# Notebook: a small binder on a pre-16S rRNA nuclease

The target is a putative pre-16S rRNA nuclease from a Planctomycetia bacterium, and the sequence shown may be one domain of it. The binder is a 68-residue miniprotein. In these notes, both the structures and the effects on binding are computed, not measured, and whether any design really binds is unknown.

Target sequence: MSDATPSVLPASGRLAGIDYGTVRIGVAISDPSQMLSSPLENYNRGDLKADERFFRRLVEEERLVGFVVGLPIHLDGSESQKSTEARTFGDWLQQLTNLPVVYYDERFTSLEAGRLLEGARLTKKKRKQRLDKLAAQILLAGYLESSRRHEAAQGLDDRPSG

Starting binder sequence: EDLLSRYTIRVFIEPAERGRYRLEVFVHRKGDDDPINMFEGQITREQIESQLRYVAREIIKFIRKENQ

Predicted starting complex, target first:
Amino acid sequence: MSDATPSVLPASGRLAGIDYGTVRIGVAISDPSQMLSSPLENYNRGDLKADERFFRRLVEEERLVGFVVGLPIHLDGSESQKSTEARTFGDWLQQLTNLPVVYYDERFTSLEAGRLLEGARLTKKKRKQRLDKLAAQILLAGYLESSRRHEAAQGLDDRPSG
Amino acid sequence: EDLLSRYTIRVFIEPAERGRYRLEVFVHRKGDDDPINMFEGQITREQIESQLRYVAREIIKFIRKENQ
């Protein structure tokens, strides 16, 4: 049997989007049909046991089926130190929860970020402040959109349905 | 107590690519221009009702938790 390394998440059930940080971890959640995303919590990290309790409880309460962990990769495609730490954290989540984890390149979220911030009717000044609070939702939204495009292409002999 | 009267909910449904619709819902405390919660995604026309029901349930749950 393959291990959890193949990056395939269940096609339905709630996913959590993870914006890794050393002090705080942003958490977003999907609906069970994986159509919508929303912010859930900015978790202030504690010691190891506190972090373990938080994520185990999150899995149980939200009935999660998997995680999407954002990778803050440099624009040139090279790994940042933060991106490496995010991978280590995602691996820890998989071991802790026994749920699949996929990694999502955050370089491809800027259009979705713009739409969310524009819909909220935020000025340019407030957009910067809000981006830090919405990072997990933005990466999860980007993943869900990319997943829908991949799914549609497979169902239609690799041609876009549009 | 009428907890809903303390909030404004903005709902946007607009055509998107390939026959889908973008659903965006923003929750504000009354008088606050910055949303405190939001939902966003692309859905089919047939999913609009079910997804609005899902969001409504989540908003009610969120508001109750905020007022505990």
């Amino acid at each position: 049997m393959s291990d959890a390394t193949p990056s395939v998440l269940p096609a339905s059930g709630r996913l959590a989007g993870i914006d890794y940080g050393t002090v705080r971890i942003g958490v977003a959640i999907s609906d069970p049909s994986q159509m919508l995303s929303s912010p859930l919590e900015n978790y202030n990290r504690g010691d190891l046991k506190a972090d373990e309790r938080f994520f185990r409880r999150l899995v149980e309460e939200e009935r999660l089926v998997g995680f999407v962990v954002g990778l803050p990769i440099h624009l040139d495609g090279s790994e940042s130190q933060k991106s490496t730490e995010a991978r280590t954290f995602g691996d820890w989540l998989q071991q802790l929860t026994n749920l699949p984890v996929v990694y999502y390149d955050e370089r491809f979220t800027s259009l979705e970020a713009g739409r969310l911030l524009e819909g909220a009717r935020l000025t340019k000044k407030k957009r910067k402040q809000r981006l830090d609070k919405l990072a997990a939702q933005i990466l999860l939204a980007g993943y869900l959109e990319s997943s829908r495009r991949h799914e549609a292409a497979q169902g239609l002999d690799d041609r876009p349905s549009g | 107590e009428d907890l809903l009267s303390r909030y404004t909910i903005r709902v946007f449904i607009e055509p998107a690519e390939r026959g889908r619709y973008r659903l965006e819902v923003f929750v504000h405390r009354k008088g606050d221009d910055d949303p405190i919660n939001m939902f966003e995604g692309q859905i089919t026309r047939e999913q609009i009702e079910s997804q609005l029901r899902y969001v409504a349930r989540e908003i009610i749950k969120f508001i109750r938790k905020e007022n505990q």

## How the starting design sits

The binder lays its second and third strands, the loop between them and its first helix against the target. In strand 2, binder Arg22 forms a salt bridge with target Glu112, and Phe26 packs on target Gly119 and Ala120. In the loop, Asp34 pairs with target Lys126, while Pro35 rests on Ala120. Strand 3 runs beside a target strand, with Glu40 bonded backbone to backbone with target Ser37. On the helix, Gln47, Gln51 and Tyr54 cover target residues between Asp31 and Leu36.

## Strand 2 and the connecting loop

Round 1 combines F26L and P35E. In the starting design, binder Phe26 packs on target Gly119 and Ala120; Pro35 packs on Ala120 and its backbone hydrogen-bonds to Arg130. Predicted affinity for the F26L and P35E variant goes down, by a large margin, so the starting design remains the running best. Neither new residue is placed reliably in the model. One inference is that Leu26 gives up aromatic surface and Glu35 puts a charge where a nonpolar ring had met alanine, but the two edits cannot be separated.

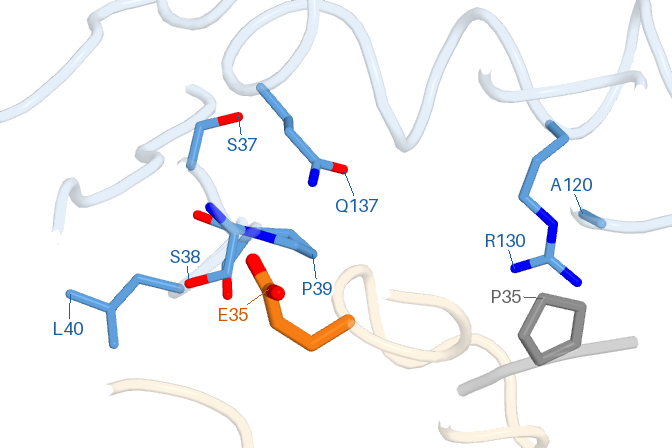
Close-up of P35E laid onto the earlier design's pose, with the old side chain gray, the new one orange, and target residues including Ala120, Arg130 and Gln137 blue. Here and below, any dashes link polar atoms that lie close in one sampled model; a bond that most other predictions lack is treated as absent in the text.

Round 2 combines R18G and D34E. Binder Arg18 only grazes target Pro160 and Ser161, while Asp34 packs on Leu122 and forms a salt bridge with Lys126. Bottom line on R18G with D34E: computed binding is about unchanged, and neither edit is carried forward. Gly18 has no lasting contact, and Glu34 makes only light contact with Leu122 and Lys126. Glutamate keeps the negative charge of aspartate, which may be why the swap is tolerated.

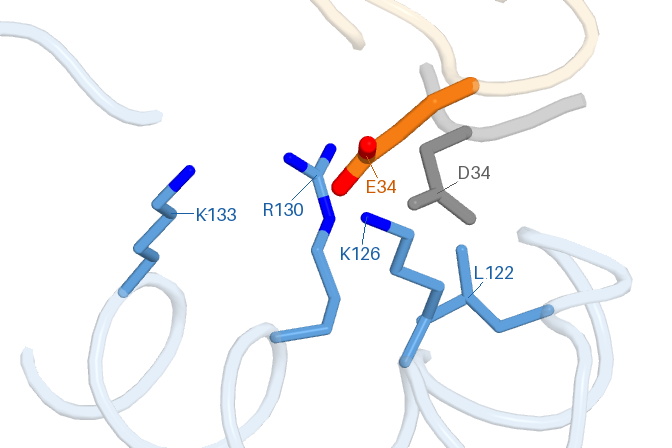
Close-up of D34E, with target residues Leu122, Lys126, Arg130 and Lys133.

## Strand 3 and the helix

Round 3 combines E24A, M38T and Y54F. Binder Glu24 lightly touches target Arg115 and Gly119; Met38 packs on Leu134 and Gln137; Tyr54 hydrogen-bonds to Arg14 and packs on Asp31, Pro32 and Leu36. The outcome of E24A, M38T and Y54F for engagement of the target is a predicted loss, a plain one, and the running best stands. Thr38 now hydrogen-bonds to Gln137, and Phe54 keeps Asp31 and Pro32 but not Arg14 or Leu36. Unchanged Glu58 picks up a salt bridge with Arg14. A likely factor is that phenylalanine has no hydroxyl to bond with, though three edits share the result.

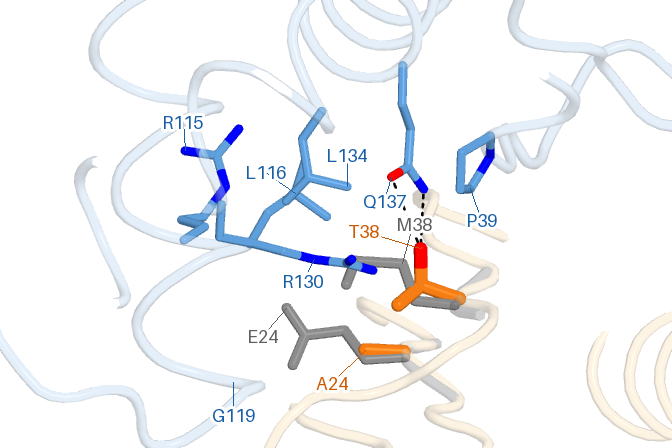
Close-up of M38T and E24A, with target residues including Arg115, Gly119, Leu134 and Gln137.

Round 4 combines G41P and Q42E. Binder Gly41 brushes target Met35 and Leu36, and Gln42 hydrogen-bonds to Glu145. Relative to the running best, G41P with Q42E is predicted to bind much worse, and both edits are dropped. The model gives no dependable placement for either new residue. Q42E would set a negative charge near the negative Glu145, a plausible source of repulsion, but G41P may contribute just as much.

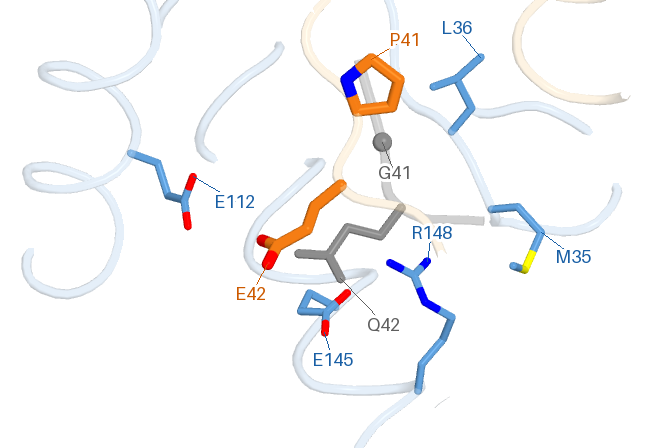
Close-up of Q42E and G41P, with target residues including Met35, Leu36, Glu112 and Glu145.

Round 5 combines E24Y, E40M and Y54L. Binder Glu24 has its light contact with target Arg115 and Gly119. Glu40 shares backbone hydrogen bonding with Ser37 and packs on Leu116, but lies close to the like-charged Glu112. Tyr54 makes the contacts described in round 3. Put simply, E24Y, E40M and Y54L together are predicted to make this binder stick to the target less tightly, so the running best stays put. Tyr24 packs on Leu116, and Met40 covers Leu116, Gln137, Ile138 and Ala141. Leu54, however, retains only Asp31, and Gln51 loses its hydrogen bond there. The losses around position 54 may outweigh the new nonpolar contact, but no single edit is isolated.

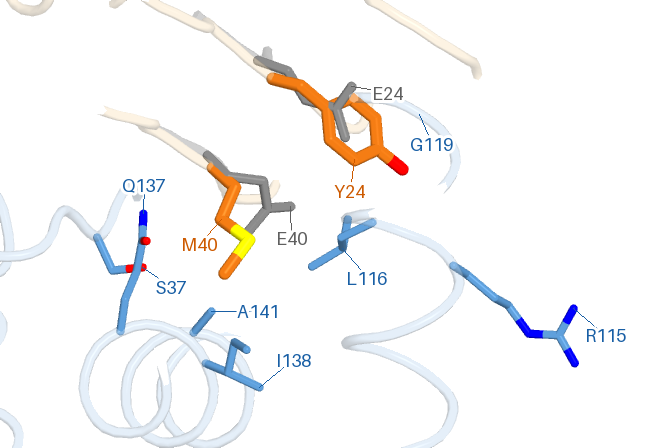
Close-up of E40M and E24Y, with target residues including Ser37, Leu116, Ile138 and Ala141.

## The Arg22 patch and the strand 3 core

Round 6 combines R22E and P35D. Binder Arg22 forms a salt bridge with target Glu112 and packs on Arg115, despite the like charge there; Pro35 packs on Ala120 and bonds to Arg130 through its backbone. Predicted affinity for the R22E and P35D variant goes down sharply, and the running best is unchanged. Neither new side chain settles into a trustworthy position. Glu22 would face Glu112 with the same charge instead of the opposite one, a likely penalty, although P35D changes the loop at the same time.

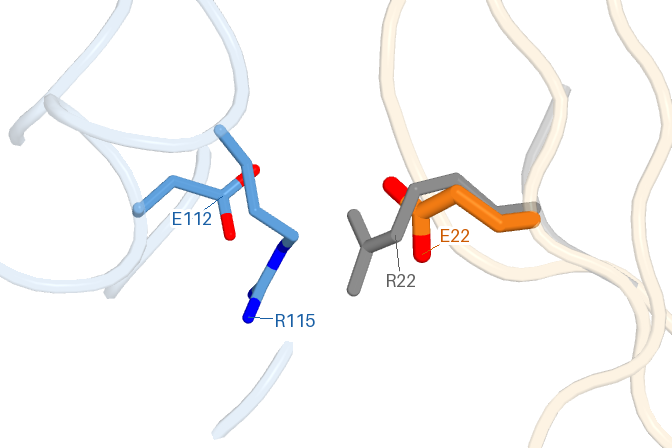
Close-up of R22E laid onto the earlier design's pose, with target residues Glu112 and Arg115.

Round 7 combines E40Q and Y54Q. Binder Glu40 packs on target Leu116 near Glu112, and Tyr54 reaches Arg14, Asp31, Pro32 and Leu36. Bottom line on E40Q with Y54Q: poorer binding is expected, and neither edit is kept. Gln40 retains its backbone bonding with Ser37 and its packing on Leu116. Gln54 keeps only Asp31, while Gln51 loses its contacts with Asp31 and Leu36. Replacing an aromatic ring with a polar chain probably weakens this patch, but E40Q could also play a part.

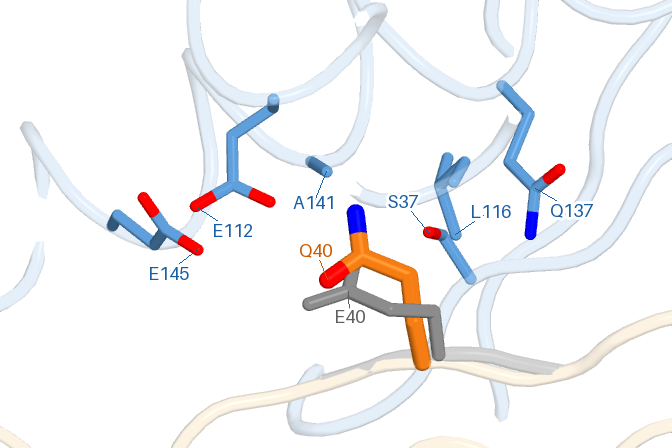
Close-up of E40Q, with target residues including Ser37, Glu112, Leu116 and Gln137.

Round 8 combines F39T, E40S and G41M. Binder Phe39 packs on target Ser38, Glu40 has its Ser37 and Leu116 contacts, and Gly41 brushes Met35 and Leu36. The outcome of F39T, E40S and G41M for engagement of the target is a large predicted loss, and the running best holds. The binder takes up a different pose. Thr39 bonds to the backbone of Met35, Ser40 moves to Leu111, Glu145 and Arg148, and Met41 packs on Met35. With the whole pose shifted, these contacts don't explain which edit matters.

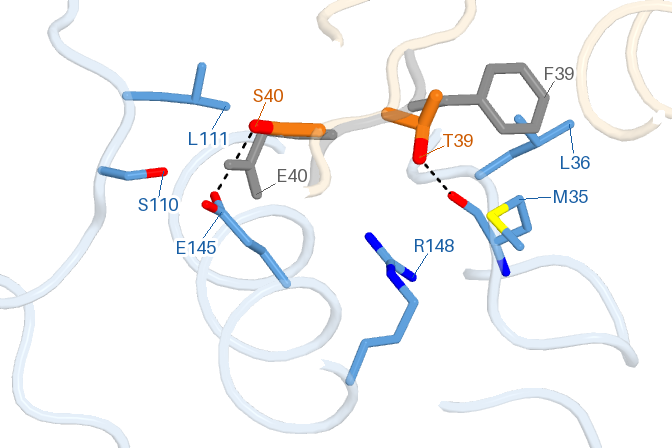
Close-up of E40S and F39T, with the old binder laid onto the new pose and target residues including Met35, Leu111, Glu145 and Arg148.

## Positions 40 and 58, then the loop again

Round 9 combines E40V and E58R. Binder Glu40 packs on target Leu116 close to Glu112, and Glu58 scarcely meets Arg14. Relative to the running best, E40V with E58R is predicted to bind more tightly, and the pair becomes the new running best. Val40 keeps the Ser37 backbone bonding and the Leu116 packing without a charge beside Glu112. Arg58 gains a salt bridge with Glu62, though it lies near the like-charged Arg14. These charge changes plausibly help together; their shares are unknown. Tyr54 loses its Arg14 hydrogen bond and Leu36 contact, so those do not seem indispensable here.

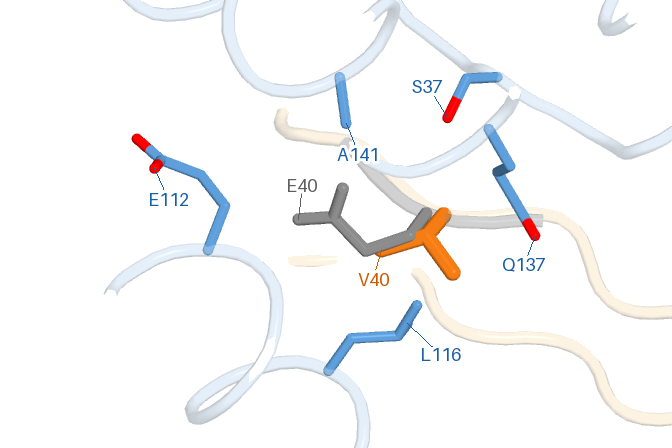
Close-up of E40V, with target residues including Ser37, Glu112, Leu116 and Gln137.

Round 10 combines D34E and Q47D. In the running best, binder Asp34 forms a salt bridge with target Arg130, and Gln47 packs on Met35. Put simply, D34E with Q47D is predicted to make this binder stick to the target more tightly, and both edits are carried forward. Glu34 packs on Leu122 and pairs with both Lys126 and Arg130; Asp47 still packs on Met35, joined there by Gln51. The longer acidic side chain may serve this basic patch well, but D34E made no clear difference in round 2, so the credit stays shared.

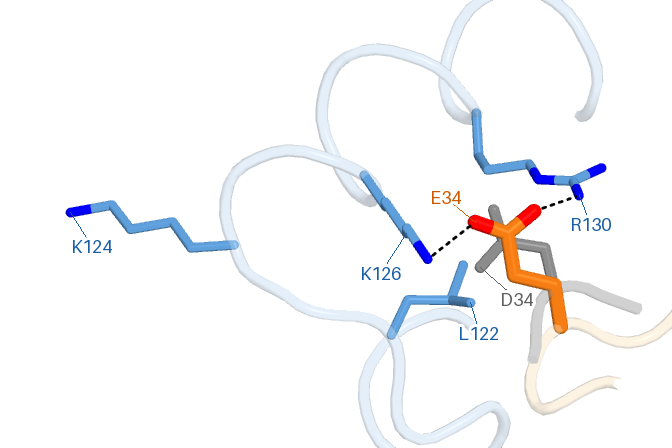
Close-up of D34E, with target residues Leu122, Lys124, Lys126 and Arg130.

Round 11 combines F12W, P35I and K61H. Binder Phe12 skims target Arg121, Pro35 packs on Ala120, and Lys61 lies loosely by Glu62. Predicted affinity for the F12W, P35I and K61H variant goes down, and the running best remains as it was. Ile35 still packs on Ala120 and gains a backbone hydrogen bond to Arg130, while Trp12 and His61 find no stable partner. Phe26 loses its contact with Ala120. The contacts don't settle which edit is responsible.

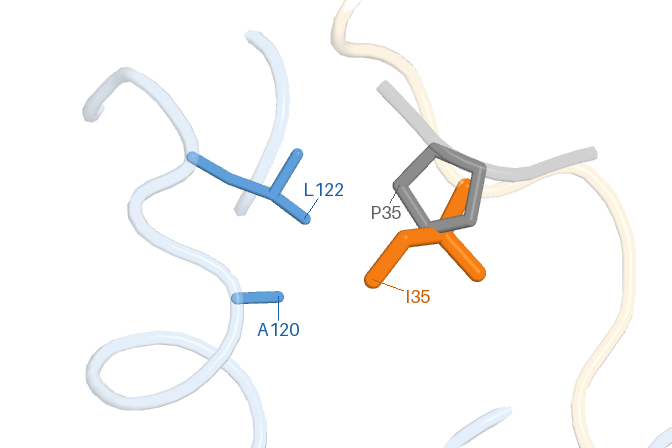
Close-up of P35I, with target residues Ala120 and Leu122.

## The helix face and the strand edges

Round 12 combines R18G and Q51M. Binder Arg18 has a faint contact with target Arg149 and Ala152; Gln51 hydrogen-bonds to Asp31 and packs on Met35 and Leu36. Bottom line on R18G with Q51M: modelled binding is about unaffected, and neither edit is adopted. Gly18 touches nothing consistently. Met51 packs on Asp31, Met35 and Leu36, so nonpolar contact may roughly make up for the lost hydrogen bond.

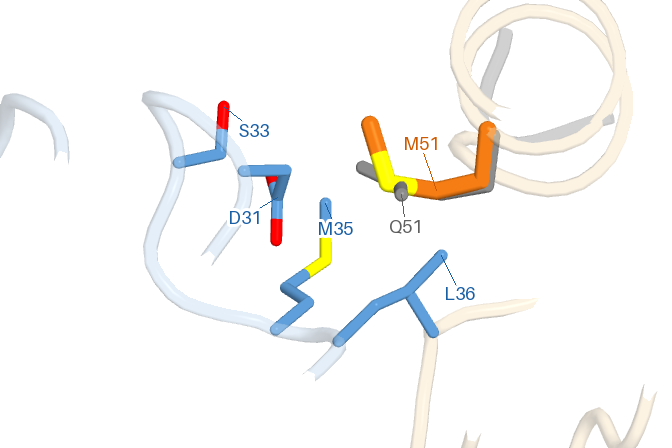
Close-up of Q51M, with target residues Asp31, Ser33, Met35 and Leu36.

Round 13 combines R18E and E24Q. Binder Arg18 is again at the fringe by target Arg149 and Ala152, and Glu24 lightly meets Arg115 and Gly119. The outcome of R18E and E24Q for engagement of the target is, by prediction, about no change, and the running best stays. Glu18 has no steady contact, and Gln24 repeats the light touch of Glu24. Both positions contribute little contact, which fits the result, even though Arg22 loses its salt bridge with Glu112 in this model.

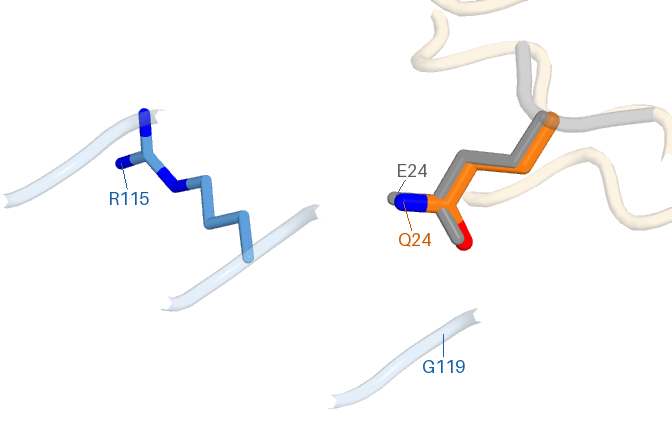
Close-up of E24Q, with target residues Arg115 and Gly119.

Round 14 combines R10E and N37L. Binder Arg10 lies near the like-charged target Arg121, and Asn37 has slight contact with Ser38 and Pro39. Relative to the running best, R10E with N37L is predicted to bind far worse, and both edits are set aside. Glu10 makes no steady contact, Leu37 meets only Pro39, and Tyr54 regains Leu36. Removing a like charge near Arg121 might have been expected to help, so the contacts leave this large loss unexplained.

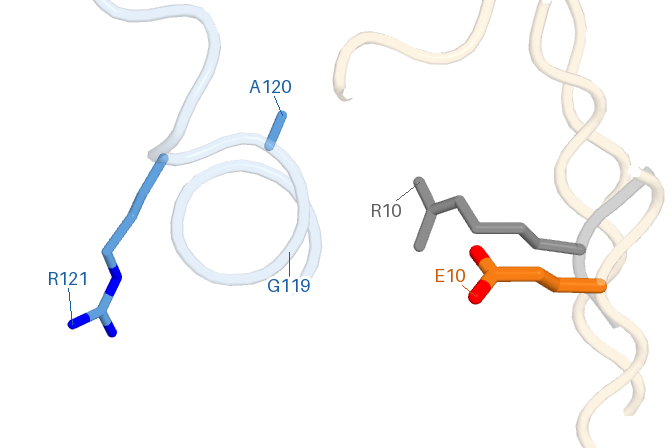
Close-up of R10E, with target residues Gly119, Ala120 and Arg121.

Round 15 combines M38Q, D47Q and Q51L. Binder Met38 packs on target Leu116 and Leu134, with a backbone hydrogen bond to Gln137; Asp47 packs on Met35; Gln51 bonds to Asp31 and packs on Met35 and Leu36. Put simply, M38Q, D47Q and Q51L together are predicted to make this binder hold the target more tightly, and the trio becomes the new running best. Gln38 keeps the backbone bond and adds another hydrogen bond to Gln137. Gln47, the starting residue restored, still packs on Met35, and Leu51 packs on Asp31, Met35 and Leu36. Polar pairing at 38 and nonpolar packing at 51 are plausible contributors, neither isolated.

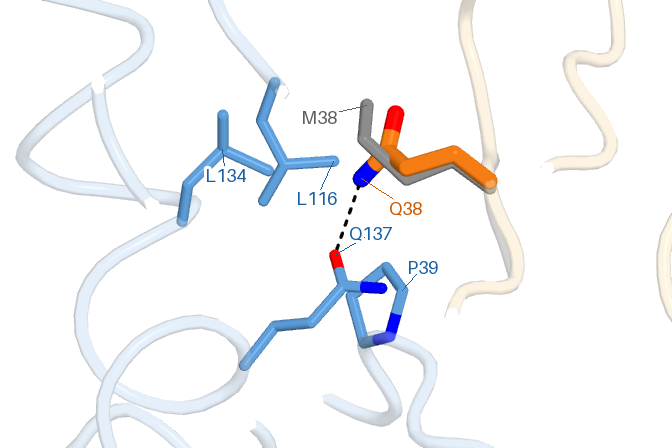
Close-up of M38Q, with target residues Pro39, Leu116, Leu134 and Gln137.

Round 16 combines N37D and Q38A. Binder Asn37 grazes target Pro39, and Gln38 holds Gln137 through both its hydrogen bonds. Predicted affinity for the N37D and Q38A variant goes down by a wide margin, and neither edit is retained. Ala38 has only weak contacts and no hydrogen bond to Gln137, Asp37 stays at the edge of Ser38 and Pro39, and Val40 loses Leu116. Alanine's short nonpolar side chain cannot replace glutamine's hydrogen bonding, a likely part of the loss, with N37D still a possible contributor.

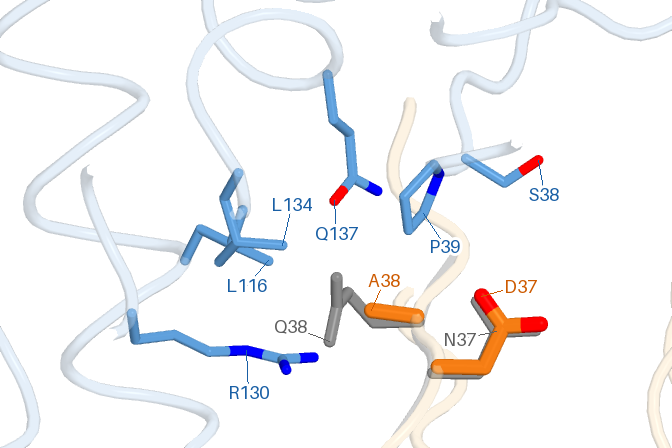
Close-up of Q38A and N37D, with target residues including Ser38, Pro39, Leu134 and Gln137.

## The overall best

The best design overall is the one from round 15, predicted to bind far more tightly than the start. It differs from the start by D34E, M38Q, E40V, Q51L and E58R.

Final binder sequence: EDLLSRYTIRVFIEPAERGRYRLEVFVHRKGDDEPINQFVGQITREQIESLLRYVARRIIKFIRKENQ

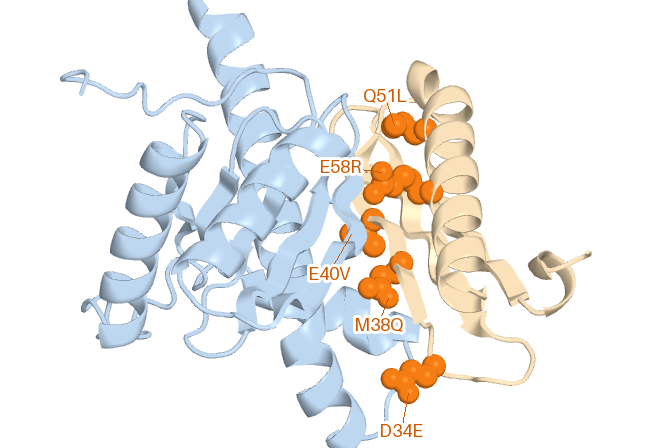
The whole final complex, with the target pale blue, the binder pale orange, and the side chains that differ from the start as orange spheres.

## What this target wants from a binder

The predictions favor a mixed interface. At binder position 40, beside target Leu116 and Glu112, they favor a small nonpolar residue such as valine; glutamine, methionine and serine there all came in weaker sets, each with other edits. Position 38 suits glutamine, facing Gln137, while threonine and alanine appeared in losing combinations. Position 51 accepts nonpolar leucine or methionine against Met35 and Leu36.

Charge matters by location. An acid at 34 suits target Lys126 and Arg130, with glutamate seemingly at least as good as aspartate. Arginine at 58 can pair with Glu62, though it was tried only once. Keeping arginine at 22, near Glu112, and neutral glutamine at 42, near Glu145, is the safer course. New acids at 10, 22, 35, 37 and 42 all fell in strongly losing sets, though never alone.

The predictions also favor leaving Phe26, Pro35, Gly41 and Tyr54 in place, since every set that changed them did worse; partner edits keep the blame uncertain. Position 18 looks free to vary, as glycine and glutamate there came with little change.